Q: The target is a type II toxin-antitoxin system PemK/MazF family toxin from unclassified Opitutaceae.

Target sequence: MTNTTLRQWDIVKVRINSEDKDEHHAVIISPKEYSESDKAHRLNVLYCTSKRPAIPAQEDEVLLNGADGLDRLTLVCCSFMYVIPRARISSITGRVALARQQAIRRKITAAFRL

Starting nanobody binder, numbered sequentially: QVQLVESGGGLVQAGDSLTLSCAASGRTSSLAFMGWFRQHPGKEREFVASIFLGDGGTYYADSVKGRFTISRDDVKNMVYLQMNSLKPEDTAVYYCAALPYGKDILSSKEYAYWGQGTQVTVSS

Predicted starting complex, target first:
């Protein structure tokens, strides 16, 4: 899964570890210098979930849908940032639409008191 | 219920450029991505490039990055592959393909619609 460019705002699927077949969506938030470099071994992402009702979204959440390339309602958890190894990304399934990128920026800022 | 028709293939010399076109018709609103795969003789289809029909974000295989450009014309429902600095190893049948929402852009198995293919031959 490392033979294509990964970009900020890509929606990807991530394995929890190399033996785990369970995947979850994540949004790449690493800036261009990291996400598009084949030498960067780790990326910062935001956790996503579709396992619970999306409405109403919580204060730190942003709703994604077909405008972002997804086939189901998906919540980006803007306070749940983590580092993943690049090798754990198994697929690219969409990209966060511009208006939602702005909403996510604001909610990250608020969640971390920046 | 989506048809894809490729055109623009042919025989060229190493170092030449070539543009492939893909015309899409039918119920294209169900598609999230359109892209190109290629199949070398005796090999499986491999990913070349893809474009998101929402915001136009593009993805490339490492083997073509910097040489090939995918683009689209939303009004005409056309997707193009501009191939520059062609090498003999680019010789393959090129297929246009279309991907529904929520699917893996790199997985040929998940593309729901395919064109007939167009031959590109690059002589040394």
């Amino acid at each position: 899964m490392t033979n294509t460019t990964l970009r900020q705002w890509d929606i990807v699927k991530v394995r929890i570890n190399s033996e785990d077949k369970d995947e979850h969506h994540a949004v790449i938030i690493s800036p261009k210098e990291y996400s598009e470099s084949d030498k960067a071994h780790r990326l910062n992402v935001l956790y996503c979930t579709s396992k619970r009702p999306a409405i109403p979204a919580q204060e730190d959440e942003v709703l994604l849908n077909g405008a972002d390339g997804l086939d189901r309602l998906t919540l980006v958890c803007c306070s749940f940032m983590y580092v993943i190894p690049r090798a754990r990304i198994s697929s690219i399934t969409g990209r966060v639409a511009l208006a939602r990128q702005q909403a996510i920026r604001r909610k990250i800022t608020a969640a971390f008191r920046l | 219920q989506v048809q894809l028709v490729e055109s623009g293939g042919g025989l060229v010399q190493a170092g030449d450029s070539l543009t492939l076109s893909c015309a899409a018709s039918g119920r294209t609103s169900s598609l999230a991505f359109m892209g190109w795969f290629r199949q070398h003789p005796g090999k499986e289809r491999e990913f070349v490039a893809s474009i998101f029909l929402g915001d136009g974000g593009t993805y490339y295989a490492d083997s073509v990055k910097g040489r090939f450009t995918i683009s689209r014309d939303d009004v005409k429902n056309m997707v193009y592959l501009q191939m520059n600095s062609l090498k003999p190893e680019d010789t393959a049948v090129y297929y246009c393909a279309a991907l529904p929402y929520g699917k893996d852009i790199l997985s040929s198995k998940e593309y729901a619609y395919w064109g007939q293919g167009t031959q590109v031959t690059v002589s040394s």

A: All structures and outcomes here are a model's predictions, unverified by measurement.

Q: Is the binder mutation D104K predicted to improve on the starting sequence?

A: No, it is a large step backward. D104 in CDR3 rests against target S91, and with lysine the model finds no reliable binding position. That contact alone doesn't explain the loss.

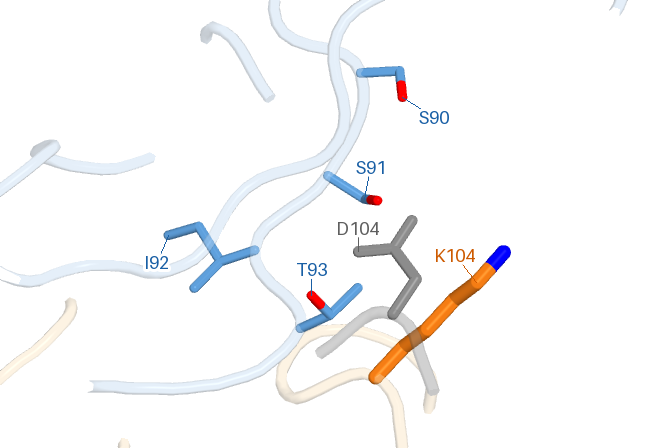
D104K near target S90–T93, with the old side chain gray, the new one orange and target residues blue. Throughout, dashed lines are the polar contacts of just the one model drawn; the discussion ignores those that don't recur across predictions.

Q: Suppose F33L and Y101W go in together. Is that a predicted upgrade?

A: No, a steep downgrade. F33 in CDR1 lies against target G94, and Y101 in CDR3 against target G66, G69 and D71. The mutant cannot be docked convincingly, and either mutation could be responsible.

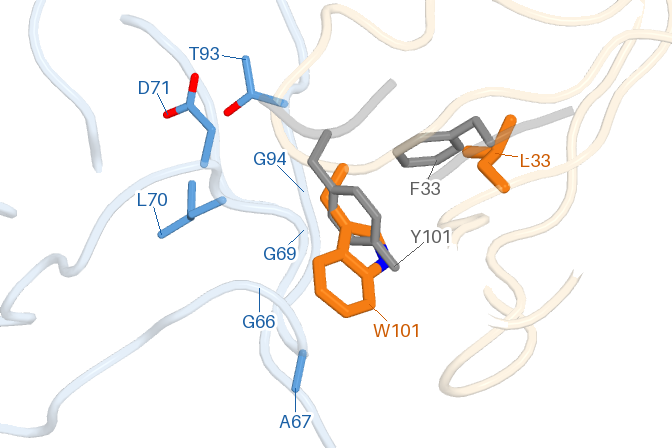
F33L and Y101W near target G66, G69, D71 and G94.

Q: True or false: F52W is expected to outperform the parent sequence, meaning the best design so far.

A: False, it underperforms. Tryptophan keeps this CDR2 position's contacts with target D68, G69 and R95 and adds A67. The larger ring may fit less comfortably despite touching more.

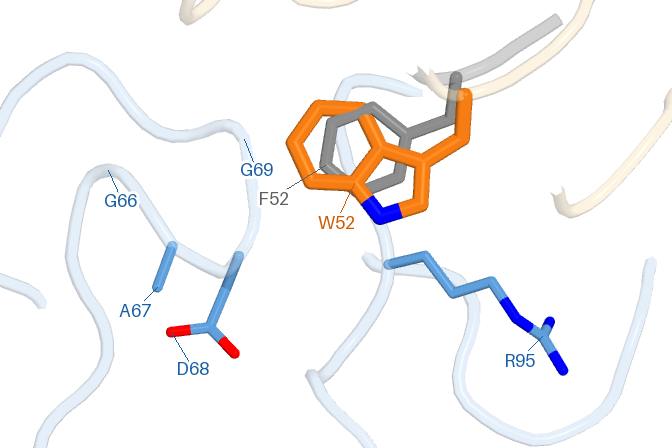
F52W near target A67, D68, G69 and R95.

Q: Is Y59F with G102L a predicted improvement?

A: No, it is far worse, with no dependable placement. Y59 in CDR2 hydrogen-bonds to target D10, and G102 in CDR3 pairs backbones with target G69. Losing the hydroxyl or crowding the glycine's site could each be costly.

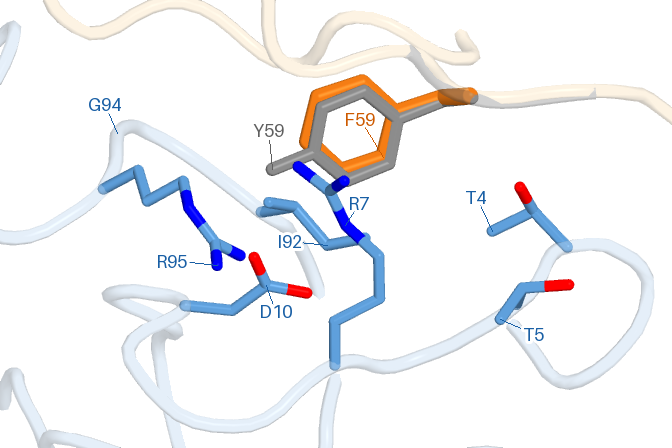
Y59F, overlaid on the parent's pose, near target R7, D10 and I92.

Q: Suppose I105M is swapped in. Does predicted binding improve?

A: Yes, and I105M joins the parent sequence. This CDR3 residue keeps its backbone hydrogen bond and packing with target I92. Binder F33 now reaches target T93, and binder Y59 reaches target T5 and R7. Flexible, unbranched methionine may let the surfaces settle closer.

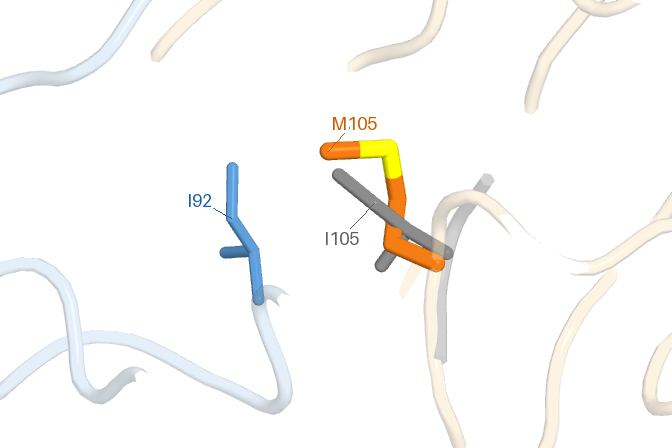
I105M beside target I92.

Q: True or false: Y101S beats the parent sequence in the model.

A: False, they tie, so it is not kept. Serine touches target D71 in place of G69. Binder F52 gains target G94, while binder Y59 and Y60 lose target T5. The tyrosine ring appears dispensable.

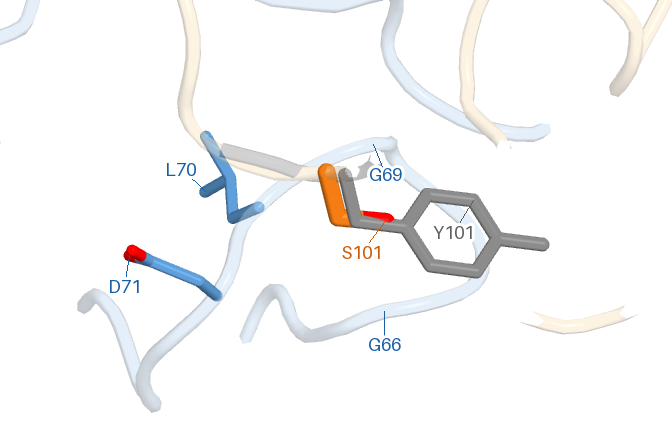
Y101S near target G69 and D71.

Q: Is T58Q predicted to be an improvement?

A: No, it is roughly equal and is left out. This CDR2 residue loses its side-chain hydrogen bond to target R7 but keeps the backbone one, which may matter more. Binder F52 also picks up target G94.

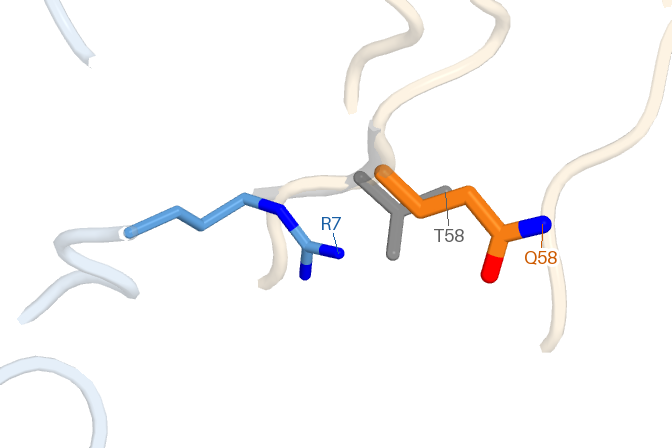
T58Q beside target R7.

Q: Suppose we try Y59E. Is that an expected upgrade?

A: No, a severe downgrade, leaving no credible complex. Tyrosine lies against target T5, R7, D10 and I92 and hydrogen-bonds to D10. Glutamate removes the ring and would probably put negative charge beside that aspartate.

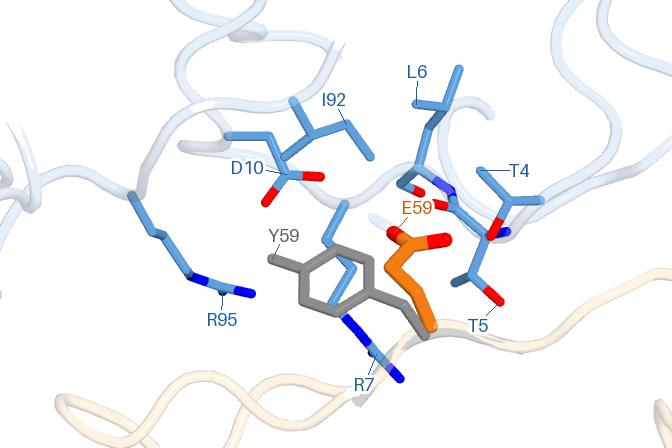
Y59E, overlaid on the parent's pose, near target T5, R7, D10 and I92.

Q: True or false: F52R is predicted to outperform the parent sequence.

A: False, it falls far short. Arginine loses target G69 and touches only target R95, a like charge. Binder F33 also loses target T93 and G94, suggesting that the disturbance spreads.

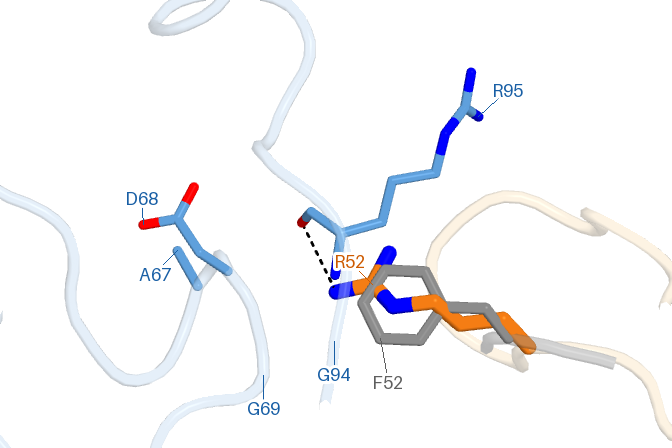
F52R near target G69, G94 and R95.

Q: Does the model favor F52Y together with L106D?

A: No, they are a step backward. Tyrosine keeps target R95 but loses G69. In CDR3, position 106 trades target T2 and T4 for M1. Binder D104 gains a salt bridge to target K13, while binder K65 loses one to target D38. The two mutations' effects cannot be separated.

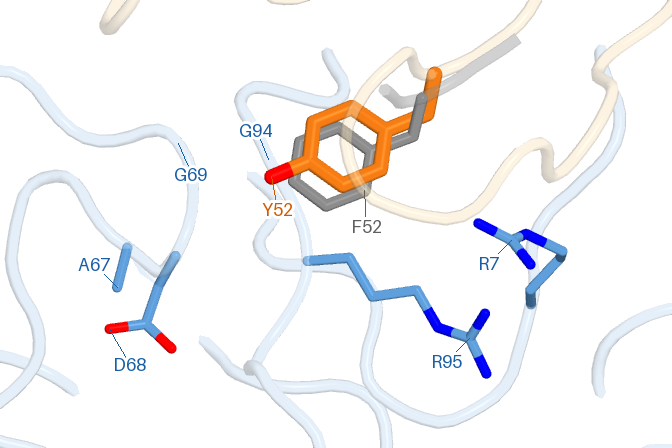
F52Y near target G69 and R95.

Q: Suppose D104K goes into the current parent sequence, which carries I105M. Is that a predicted upgrade?

A: Yes, and it is kept. Lysine retains target S91, lies along target K13 and forms a salt bridge with target E23. The backbones of binder M105 and L106 gain hydrogen bonds to S91, though binder K65 loses its bridge to target D38. The earlier D104K mutant differs only at position 105, so the benefit seems to depend on that neighbor.

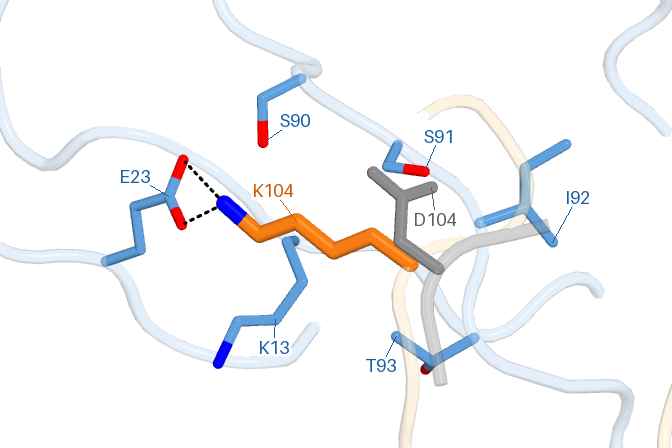
D104K near target K13, E23 and S91.

Q: True or false: G57T plus Y101P is expected to outperform the parent sequence.

A: True, and both carry forward. G57 in CDR2 has no stable contact, whereas threonine lies against target R95 and hydrogen-bonds to it. Proline exchanges target G66 and G69 for L70, keeps D71 and may stiffen CDR3. Target T5 now bonds to binder K65 instead of Y60. Neither mutation can be credited alone.

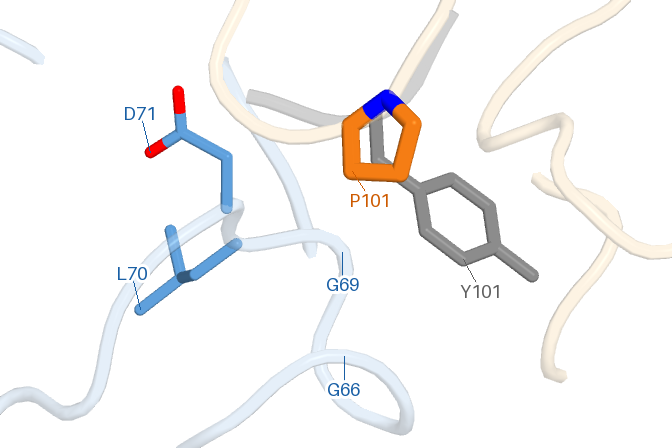
Y101P near target G66, G69, L70 and D71.

Q: Is F52I a predicted improvement?

A: No, it is a large step backward. Phenylalanine spans target D68, G69, G94 and R95, while isoleucine reaches only R95. Neighboring contacts go too, including binder T57's hydrogen bond to R95. Hydrophobicity alone seems insufficient without a flat ring of suitable size.

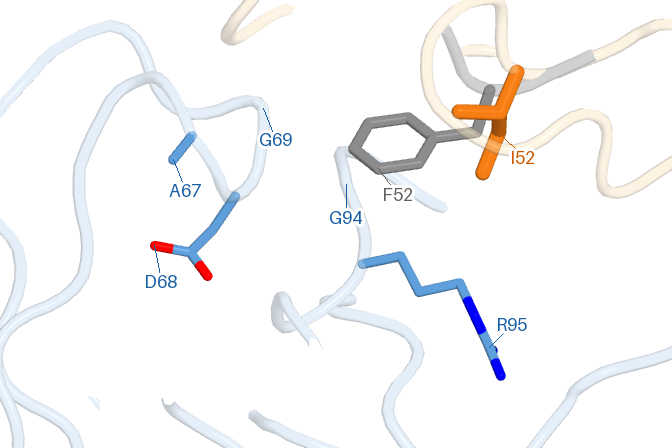
F52I near target D68, G69, G94 and R95.

Q: Suppose D55N is introduced. Does predicted binding get better?

A: No, it gets worse. D55 in CDR2 forms a salt bridge with target R95, which asparagine only grazes. Their shapes are similar, so the charge probably matters.

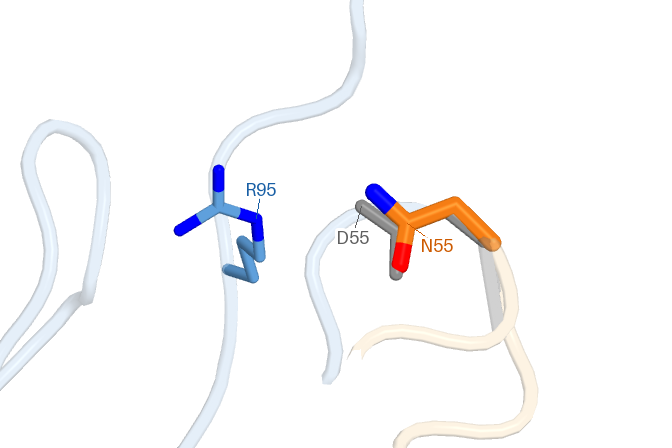
D55N beside target R95.

Q: True or false: K104V comes out ahead in the predictions.

A: False, it falls behind. Valine keeps target S91 but loses K13 and the salt bridge to E23, and binder M105 loses its backbone bond to S91. Valine apparently lacks the reach and charge that help in this parent sequence.

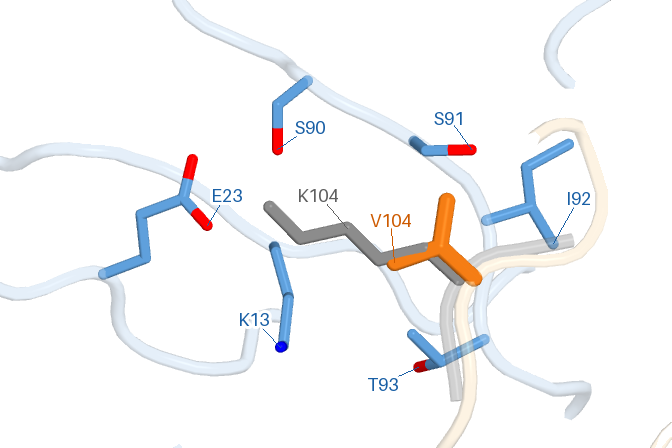
K104V near target K13, E23 and S91.

Q: Is G102K expected to improve on the parent sequence?

A: No, it is much worse, and its position on the target becomes uncertain. Glycine's backbone bond to target G69 may need a close approach or a turn that side chains hinder, which would also fit the mutant containing G102L.

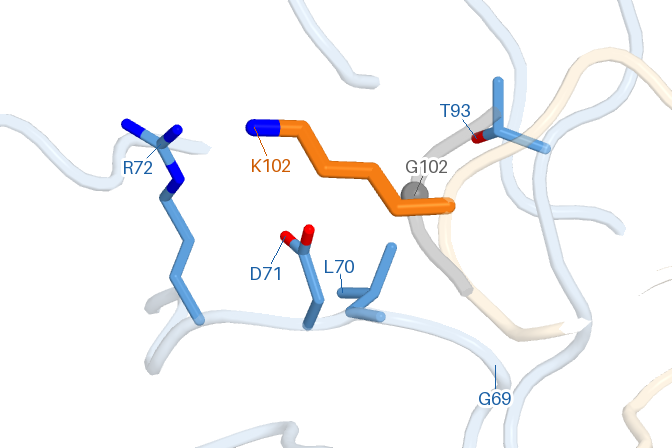
G102K near target G69, L70 and D71.

Q: Suppose Y59T is swapped in. Is that a modelled upgrade?

A: No, a major downgrade, with no trustworthy docking. Threonine has a hydroxyl but is probably too short to reach target D10 or cover target R7 and I92 as tyrosine does.

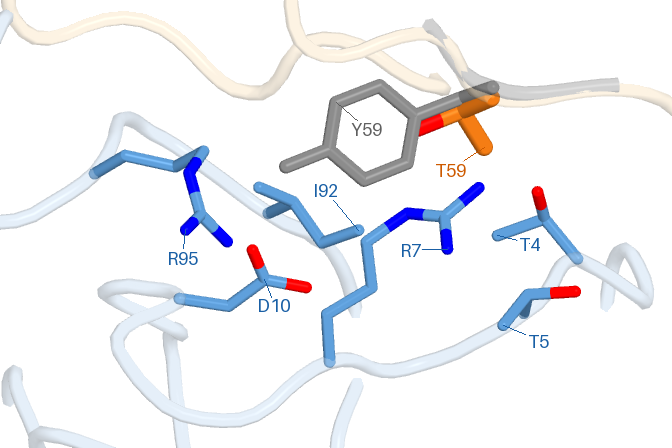
Y59T, overlaid on the parent's pose, near target R7, D10 and I92.

Q: True or false: F33M is predicted to beat the parent sequence.

A: False, it does far worse. Phenylalanine rests on target T93 and G94, while methionine merely brushes target I92. A flat ring likely suits the backbone that glycine leaves exposed.

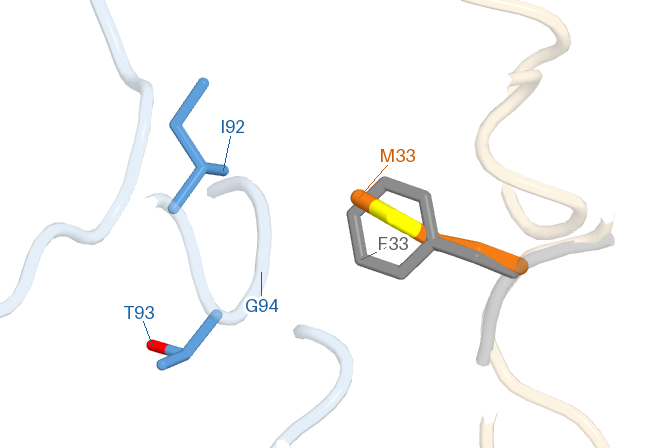
F33M near target I92, T93 and G94.

Q: Is D55I a predicted improvement?

A: No, a step backward. Isoleucine touches target R95 and L98 but gives up the salt bridge, and binder Y59 loses target R7. As with asparagine, the missing charge is the likely cause.

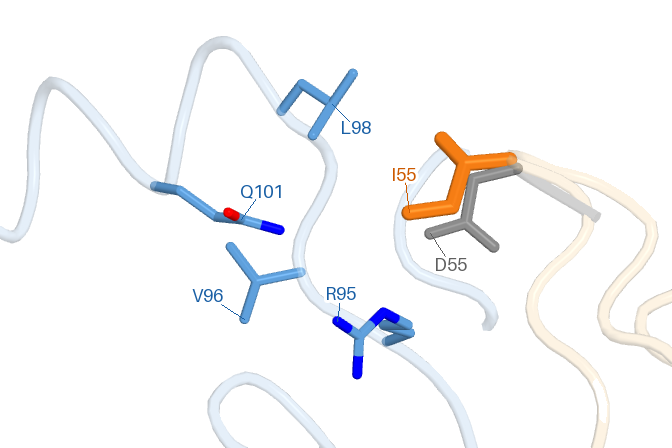
D55I near target R95 and L98.

Q: Which design is best overall?

A: The one carrying G57T, Y101P, D104K and I105M. It is predicted to bind far better than the start, with a confidently modelled interface.

Its sequence: QVQLVESGGGLVQAGDSLTLSCAASGRTSSLAFMGWFRQHPGKEREFVASIFLGDGTTYYADSVKGRFTISRDDVKNMVYLQMNSLKPEDTAVYYCAALPPGKKMLSSKEYAYWGQGTQVTVSS

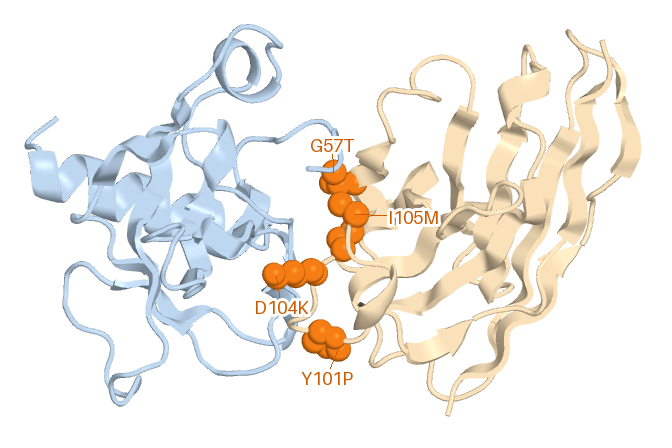
The final complex, with the target pale blue, the binder pale orange and side chains that differ from the start as orange spheres.

Q: What does this target want from a binder?

A: The predictions favor phenylalanines at binder positions 33 and 52, over target T93–R95 and D68–G69, and tyrosine at 59, reaching target D10. They favor aspartate at 55 for target R95 and glycine at 102 for the backbone bond to target G69.

Along target S91 and I92, they favor methionine at binder 105 and, with it present, lysine at 104 to pair with target E23. Binder T57 and P101 are favored as a pair, while positions 58 and 101 tolerate some change.

They argue against replacing the rings at 33, 52 and 59, even with the larger tryptophan at 52, against neutralizing 55, and against a bulky side chain at 102.